Nanobody substitutions against an Aliamphritea cupin domain-containing protein

The target is a cupin domain-containing protein from Aliamphritea, possibly a single domain of it: MAIFKMAGVQRAVTEALDDWGDTPVPEDGPASKLRGLAQTFDDDRVEVGVWEASPGRWRRQIEQAEMCYFLAGHCSYTDEAGVTTDIRAGDLLYFPANSLGIWEIHQPSRKVFIVHQ

The starting nanobody, numbered sequentially rather than by an antibody scheme: QVQLQESGGGLVQPGGSLRLSCAASGDISEFKRVGWYRQAPGHQRELVAVKYRYGSALYTESVKGRFTISRDNARKMVYLQMNSLKPEDTAVYYCNAGLSISDSRLTDKSQYWGQGTQVTVSS

Modelled complex:
């Protein structure tokens, strides 16, 4: 398997990212619009990409463990215990498998991510 | 556009078994994940089981060892075998199929839901 490179993810304009659709069942206000680029490997056991979300608020279950690094924006994740993690550009996050909470995008936010089984 | 239709729900005594089926109107081999969710009155919809196209199945803790998810791409079917049923398993069960392994991409364009089938476990 050759090395995979996704060039310029921080510099890419929003229009260069694919339209992934709207978040389902927003909690309050408008649905976030998701855009991104992604590639899978190892018979779909790994997914790597860039993700961008417009302002919005929704309940998100994170089924598989995810590592991500935020390139831009401001958002937060409030877990079931009511603990809120504030997230800004330069933050690296690890979400354990089966994390449950409310994701809120305060400003348009962009991250790179890896999800694996 | 793929449509999903559940069947096999019903009333069963504690300790009993049911097999839920989910028929797809189209080819399901392109779906990277298939799953079953459930929702009891007054509760949020929760994951029960997910089967990744090339990976293993994952189960919520309360059903491990009792429930088995499987998929049959040739027949366009997803199944949930439910054994040793308990009253707390009472819920509407929903079939789900997704085009992405990442739940961060599960949007109105990337997944499909069935209409649900009622499972009632009562003494």

All structures and binding outcomes here were computed, and none came from an assay.

The first candidate had lysine in place of Arg33 in the binder's CDR1 and threonine in place of Asp108 in CDR3. Arg33 had formed a salt bridge with target Glu63, while Asp108 had hydrogen-bonded to the backbone of target Asp22, close to its like charge. Predicted affinity was essentially unchanged, so the starting design remained the incumbent, or running best. Lys33 kept the salt bridge and Thr108 kept the backbone pairing, which probably explains the tie.

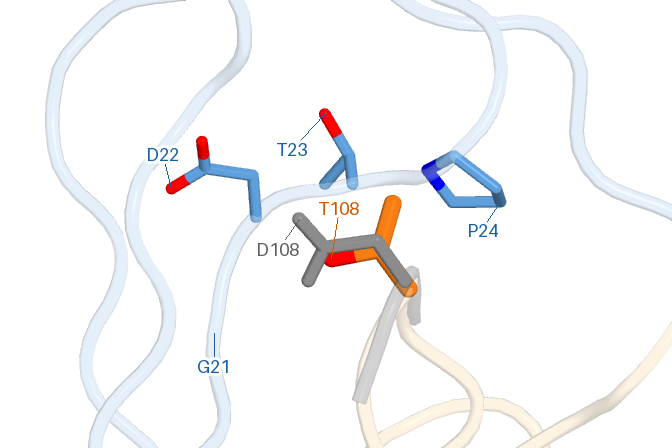
Threonine in place of Asp108 near target Asp22 and Pro24, with the old side chain gray, the new one orange and target residues blue. In every panel, a dashed line is a polar contact in that particular model; a bond that most other predictions lack is treated as absent in the text.

The second put phenylalanine in place of both Asp103 and Ser104, and tyrosine in place of Asp108, all in CDR3. Asp103 had paired with target Arg60 and bonded to the backbone of Ile62 and Glu63. Ser104 had grazed the target's Trp51, Arg60, Glu66 and Lys111, and Asp108 had held Asp22. This was a poorer predicted binder and was dropped. No reliable pose emerged, though three aromatic rings may have suited these largely charged surroundings badly.

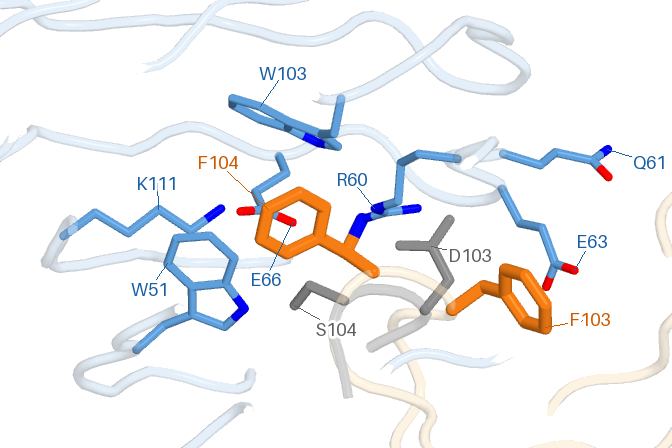
Phenylalanine in place of Asp103 and Ser104, near target Trp51, Arg60, Glu66 and Lys111.

Next came glycine in place of Tyr54 in CDR2, with aspartate in place of Leu106 and glycine in place of Asp108 in CDR3. Tyr54 had rested on target Asp43 and Asp44, Leu106 had brushed target Pro24, and Asp108 had bonded to target Asp22. By the model, this candidate was less likely to bind, and it was set aside. Its placement was too uncertain for contacts to explain the loss.

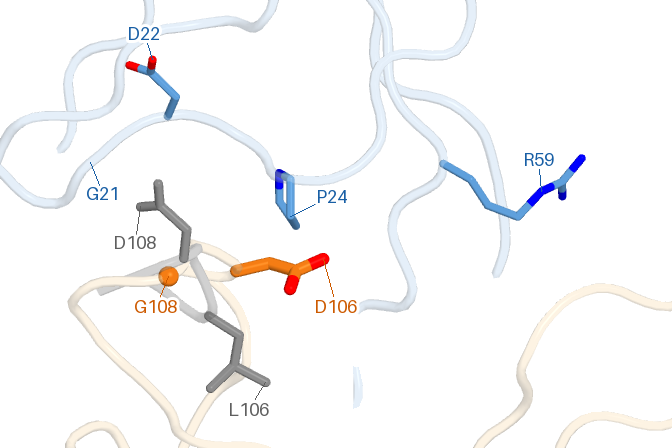
Glycine in place of Asp108 and aspartate in place of Leu106, near target Asp22 and Pro24.

Glycine in place of Tyr54 was then tried alone, removing the ring that lay on target Asp43 and Asp44. Predicted affinity held about level, and the incumbent stayed. Gly54 hardly reached Asp43, so the ring appeared dispensable, and the preceding loss probably involved the CDR3 substitutions.

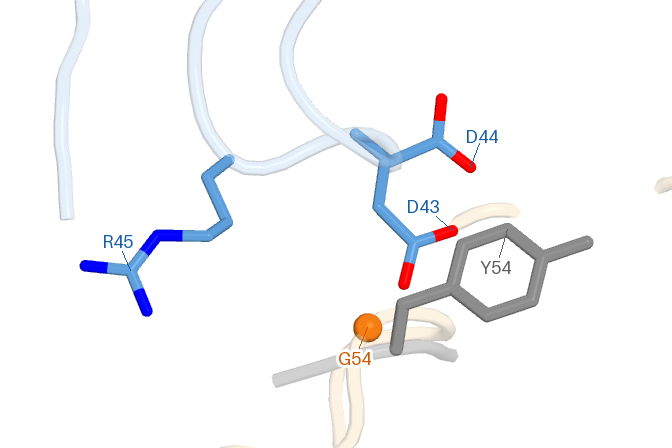
Glycine in place of Tyr54, beside target Asp43, Asp44 and Arg45.

Another candidate had histidine in place of Arg53, the CDR2 residue that formed a salt bridge with target Asp44. It was about as likely to bind, by the model, and was not adopted. His53 lay against target Asp43 and Asp44 and hydrogen-bonded to the latter, perhaps standing in for the ion pair.

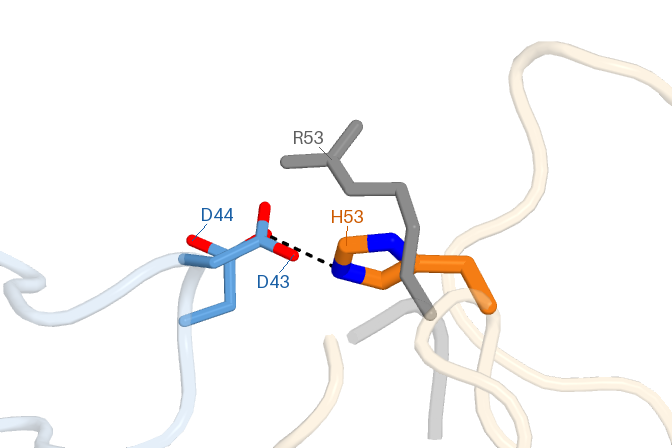
Histidine in place of Arg53, beside target Asp43 and Asp44.

Glycine in place of Arg53 came with valine in place of Ile101, a CDR3 residue packed against target Asp44, Val46 and Glu47. The pair was computed to be neutral and was not kept. Gly53 made no lasting contact, suggesting that the bridge to Asp44 was expendable, while Val101 retained much of the isoleucine's packing.

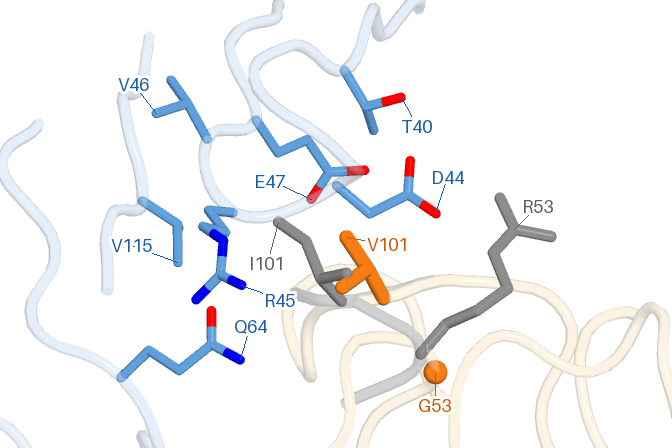
Valine in place of Ile101 and glycine in place of Arg53, near target Asp44, Val46 and Glu47.

The next had glutamate in place of Ile101 and tryptophan in place of Asp103, replacing the residues that met target Val46 and Glu47, and Arg60, respectively. Predicted affinity decreased sharply, and the incumbent stood. The model found no trustworthy pose. A carboxylate beside target Asp44 and Glu47 could be repelled, and tryptophan could not supply the Arg60 salt bridge, but their effects were not separated.

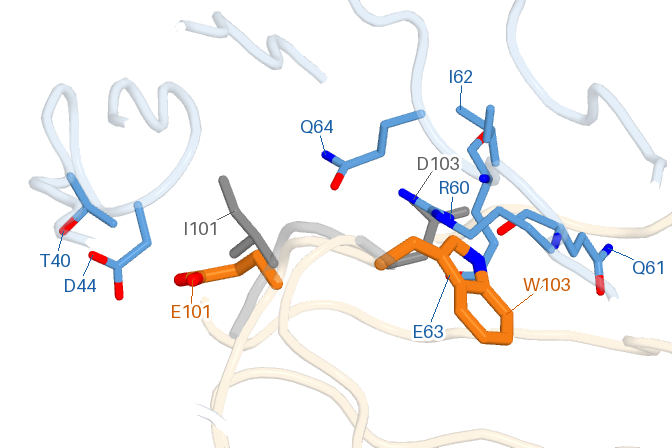
Tryptophan in place of Asp103 and glutamate in place of Ile101, near target Asp44, Arg60 and Glu63.

Three CDR3 substitutions followed: glutamate in place of Ser102, isoleucine in place of Leu106 and serine in place of Lys109. Ser102 had made a backbone hydrogen bond with target Glu47, Leu106 had skimmed target Pro24, and Lys109 had formed a salt bridge with target Asp19. The set was computed to be unfavorable and was discarded. The pose was unresolved, but adding an acid near Glu47 and losing the partner of Asp19 were both plausible costs.

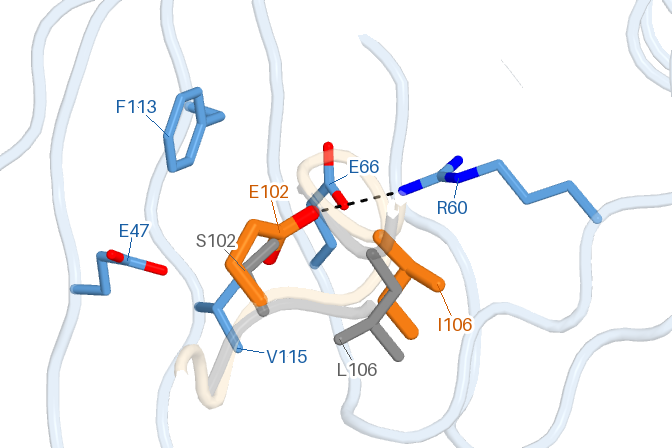
Glutamate in place of Ser102 and isoleucine in place of Leu106, with target Glu47, Arg60 and Glu66.

In CDR2, phenylalanine in place of Gly55 was combined with isoleucine in place of Ser56. Both original residues had only grazed target Gln117. Predicted affinity barely moved, leaving the incumbent in place. Phe55 made glancing contacts and Ile56 no steady ones, so the added hydrophobic surface apparently found little to cover.

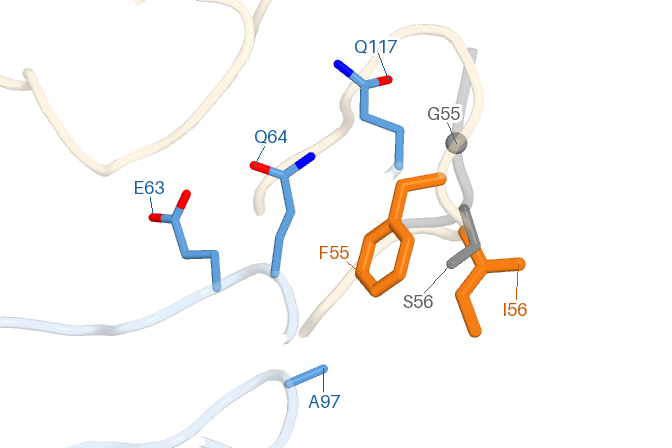
Phenylalanine in place of Gly55 and isoleucine in place of Ser56 near target Glu63 and Gln117, with the old binder laid onto the new pose.

The next candidate had serine in place of Asp103, aspartate in place of Ser104 and methionine in place of Leu106. Asp103 had paired with target Arg60 near Glu66, while Ser104 had lightly touched the target's Trp51, Arg60 and Lys111, and Leu106 its Pro24. It was a better predicted binder and became the incumbent. Asp104 now bridged both Arg60 and Lys111 and packed against Trp51, though Glu66 was still close. Ser103 bonded to the backbone of target Gln61, and Met106 remained peripheral. Moving the acid one position along probably matched the basic patch better, although no substitution was tested alone.

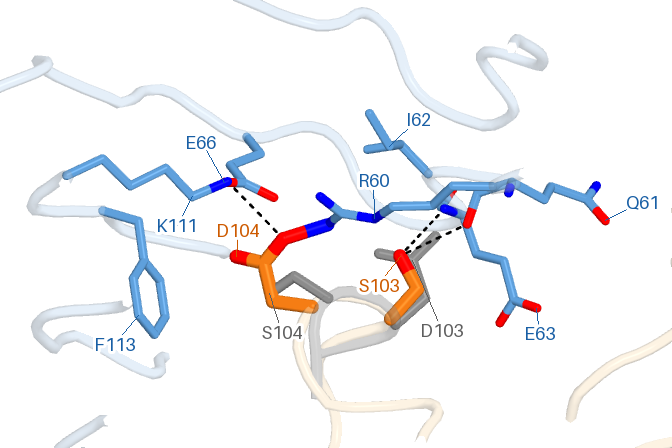
Serine in place of Asp103 and aspartate in place of Ser104, near target Arg60, Gln61, Glu66 and Lys111.

On that background came serine in place of Asp108, which had been bonded to target Asp22. The change was computed to be neutral and was not carried forward. Ser108 preserved the backbone hydrogen bonds, and removing the like charge apparently offered little by itself.

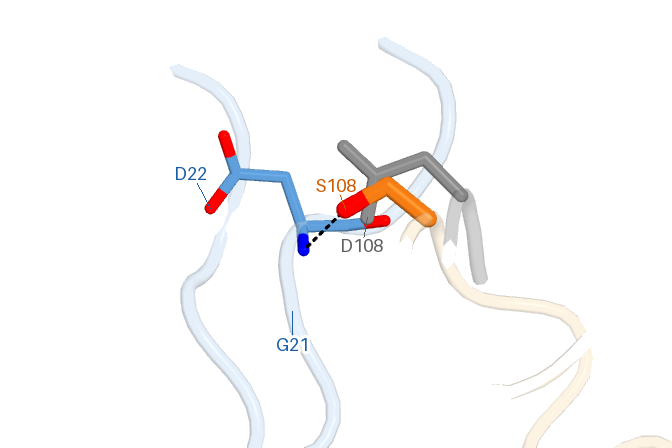
Serine in place of Asp108, beside target Gly21 and Asp22.

Tryptophan in place of Arg53 again replaced the salt-bridge partner of target Asp44. Predicted affinity decreased, and the incumbent was retained. Trp53 lay on target Asp43 and Asp44, while binder Tyr54 lost its packing there. Since glycine and histidine had been tolerated earlier, a bulky ring disturbing the loop seemed a likelier cause than the missing charge.

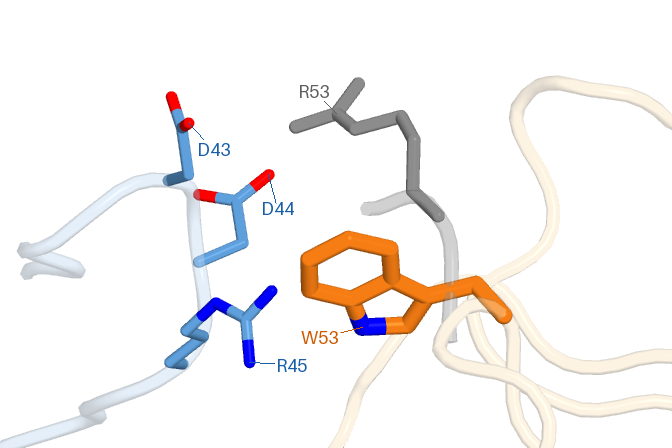
Tryptophan in place of Arg53, beside target Asp43, Asp44 and Arg45.

Aspartate in place of Thr107 altered a CDR3 residue that had hydrogen-bonded to the backbone of target Trp20 and nestled against Trp20, Gly21, Asp22 and Leu34. The candidate was less likely to bind, by the model, and was dropped. Asp107 contacted only Trp20, and binder Asp108 lost its hydrogen bonds to Asp22. A charge probably fitted poorly in this partly hydrophobic spot flanked by acids.

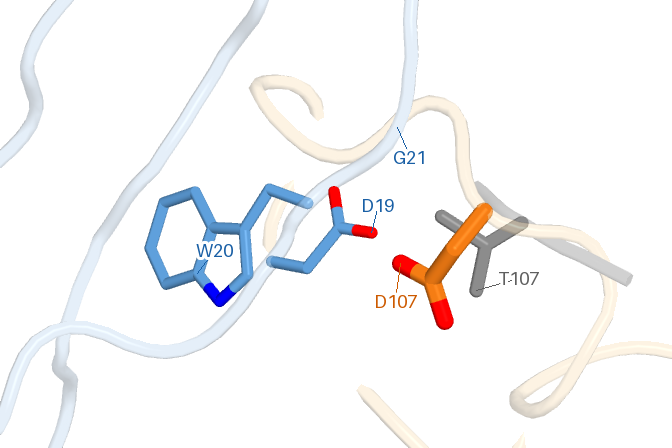
Aspartate in place of Thr107 near target Asp19, Trp20 and Gly21, with the old binder laid onto the new pose.

Serine in place of Tyr54 was paired with threonine in place of Asp108. The old residues had lain against the target's Asp43 and Asp44, and its Asp22, respectively. Predicted affinity increased, making this the new incumbent. Ser54 touched target Arg45 and hydrogen-bonded to Gln117, while Thr108 kept the backbone bonds to Asp22 without the like charge and reached target Pro24. Either could have helped, though Thr108 had shown no benefit in the first candidate.

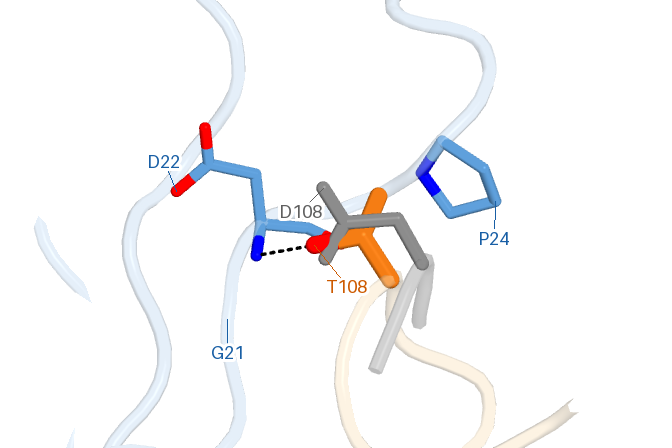
Threonine in place of Asp108, beside target Gly21, Asp22 and Pro24.

Then came asparagine in place of Val50, a CDR2 residue that had scarcely touched target Glu63. This substitution was computed to be favorable and was kept. Asn50 hydrogen-bonded to Glu63, although binder Arg33 and Tyr52 lost their bonds to it. An amide donor likely suited the carboxylate better than valine's methyl groups had.

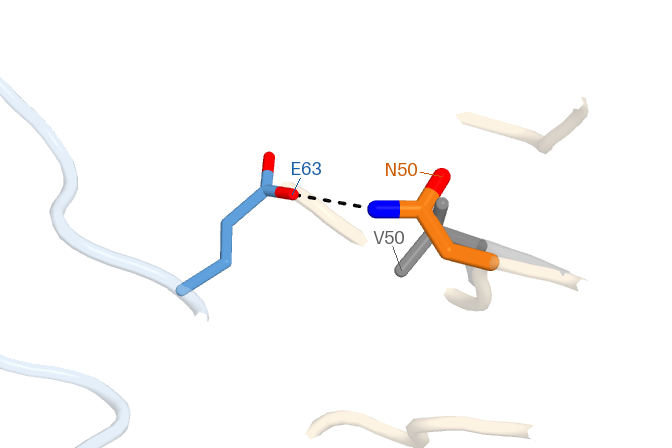
Asparagine in place of Val50, beside target Glu63.

A further candidate had arginine in place of Tyr52 and tyrosine in place of Arg53 in CDR2, plus phenylalanine in place of Ile101 in CDR3. Tyr52 had contacted target Gln64 and Gln117, Arg53 had bridged to target Asp44, and Ile101 had packed against target Val46, Glu47, Val115 and Gln117. It was a much poorer predicted binder and was rejected. Arg52 still met both glutamines, Tyr53 had no steady partner, and Phe101 touched a wider area, while binder Ser54 lost its hold on Arg45 and Gln117. Crowding was possible, but the contacts did not clearly explain so large a drop.

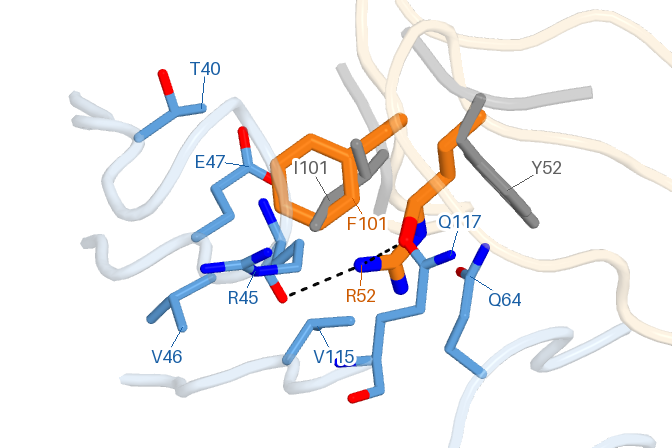
Phenylalanine in place of Ile101 and arginine in place of Tyr52, near target Val46, Gln64, Val115 and Gln117.

The best design overall carried Asn50, Ser54, Ser103, Asp104, Met106 and Thr108. It was a far better predicted binder than the start, with moderate confidence in its modelled interface.

Its sequence: QVQLQESGGGLVQPGGSLRLSCAASGDISEFKRVGWYRQAPGHQRELVANKYRSGSALYTESVKGRFTISRDNARKMVYLQMNSLKPEDTAVYYCNAGLSISSDRMTTKSQYWGQGTQVTVSS

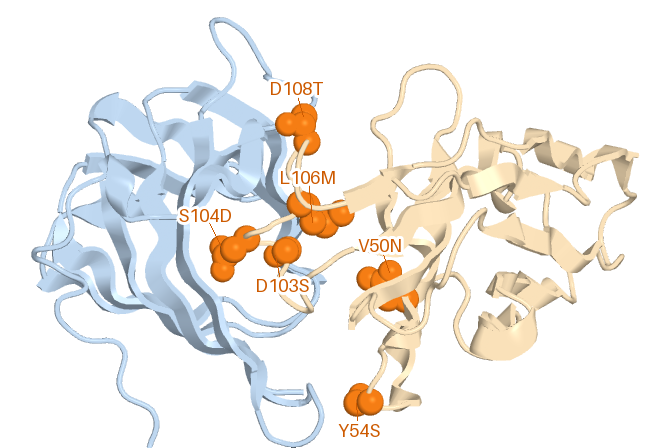
The whole final complex, with the target pale blue, the binder pale orange and side chains that differ from the start as orange spheres.

For this target, the predictions favored a largely polar interface led by CDR3: an acid at binder position 104 for target Arg60 and Lys111, a small polar neighbor at 103, and a branched aliphatic residue at 101 near target Val46 and Val115. Binder Thr107, Thr108 and Lys109 followed the target stretch from Asp19 to Asp22, with 108 pairing through its backbone and the lysine meeting Asp19. In CDR2, the predictions favored an amide at 50 for target Glu63, which framework Tyr37 also bonded, and a small hydroxyl at 54 fitted beside target Gln117. They disfavored tryptophan at 53 and aspartate at 107. Aromatics at 101, 103 or 104 and acids at 101 or 102 also looked worth avoiding, though those were only tried alongside other substitutions.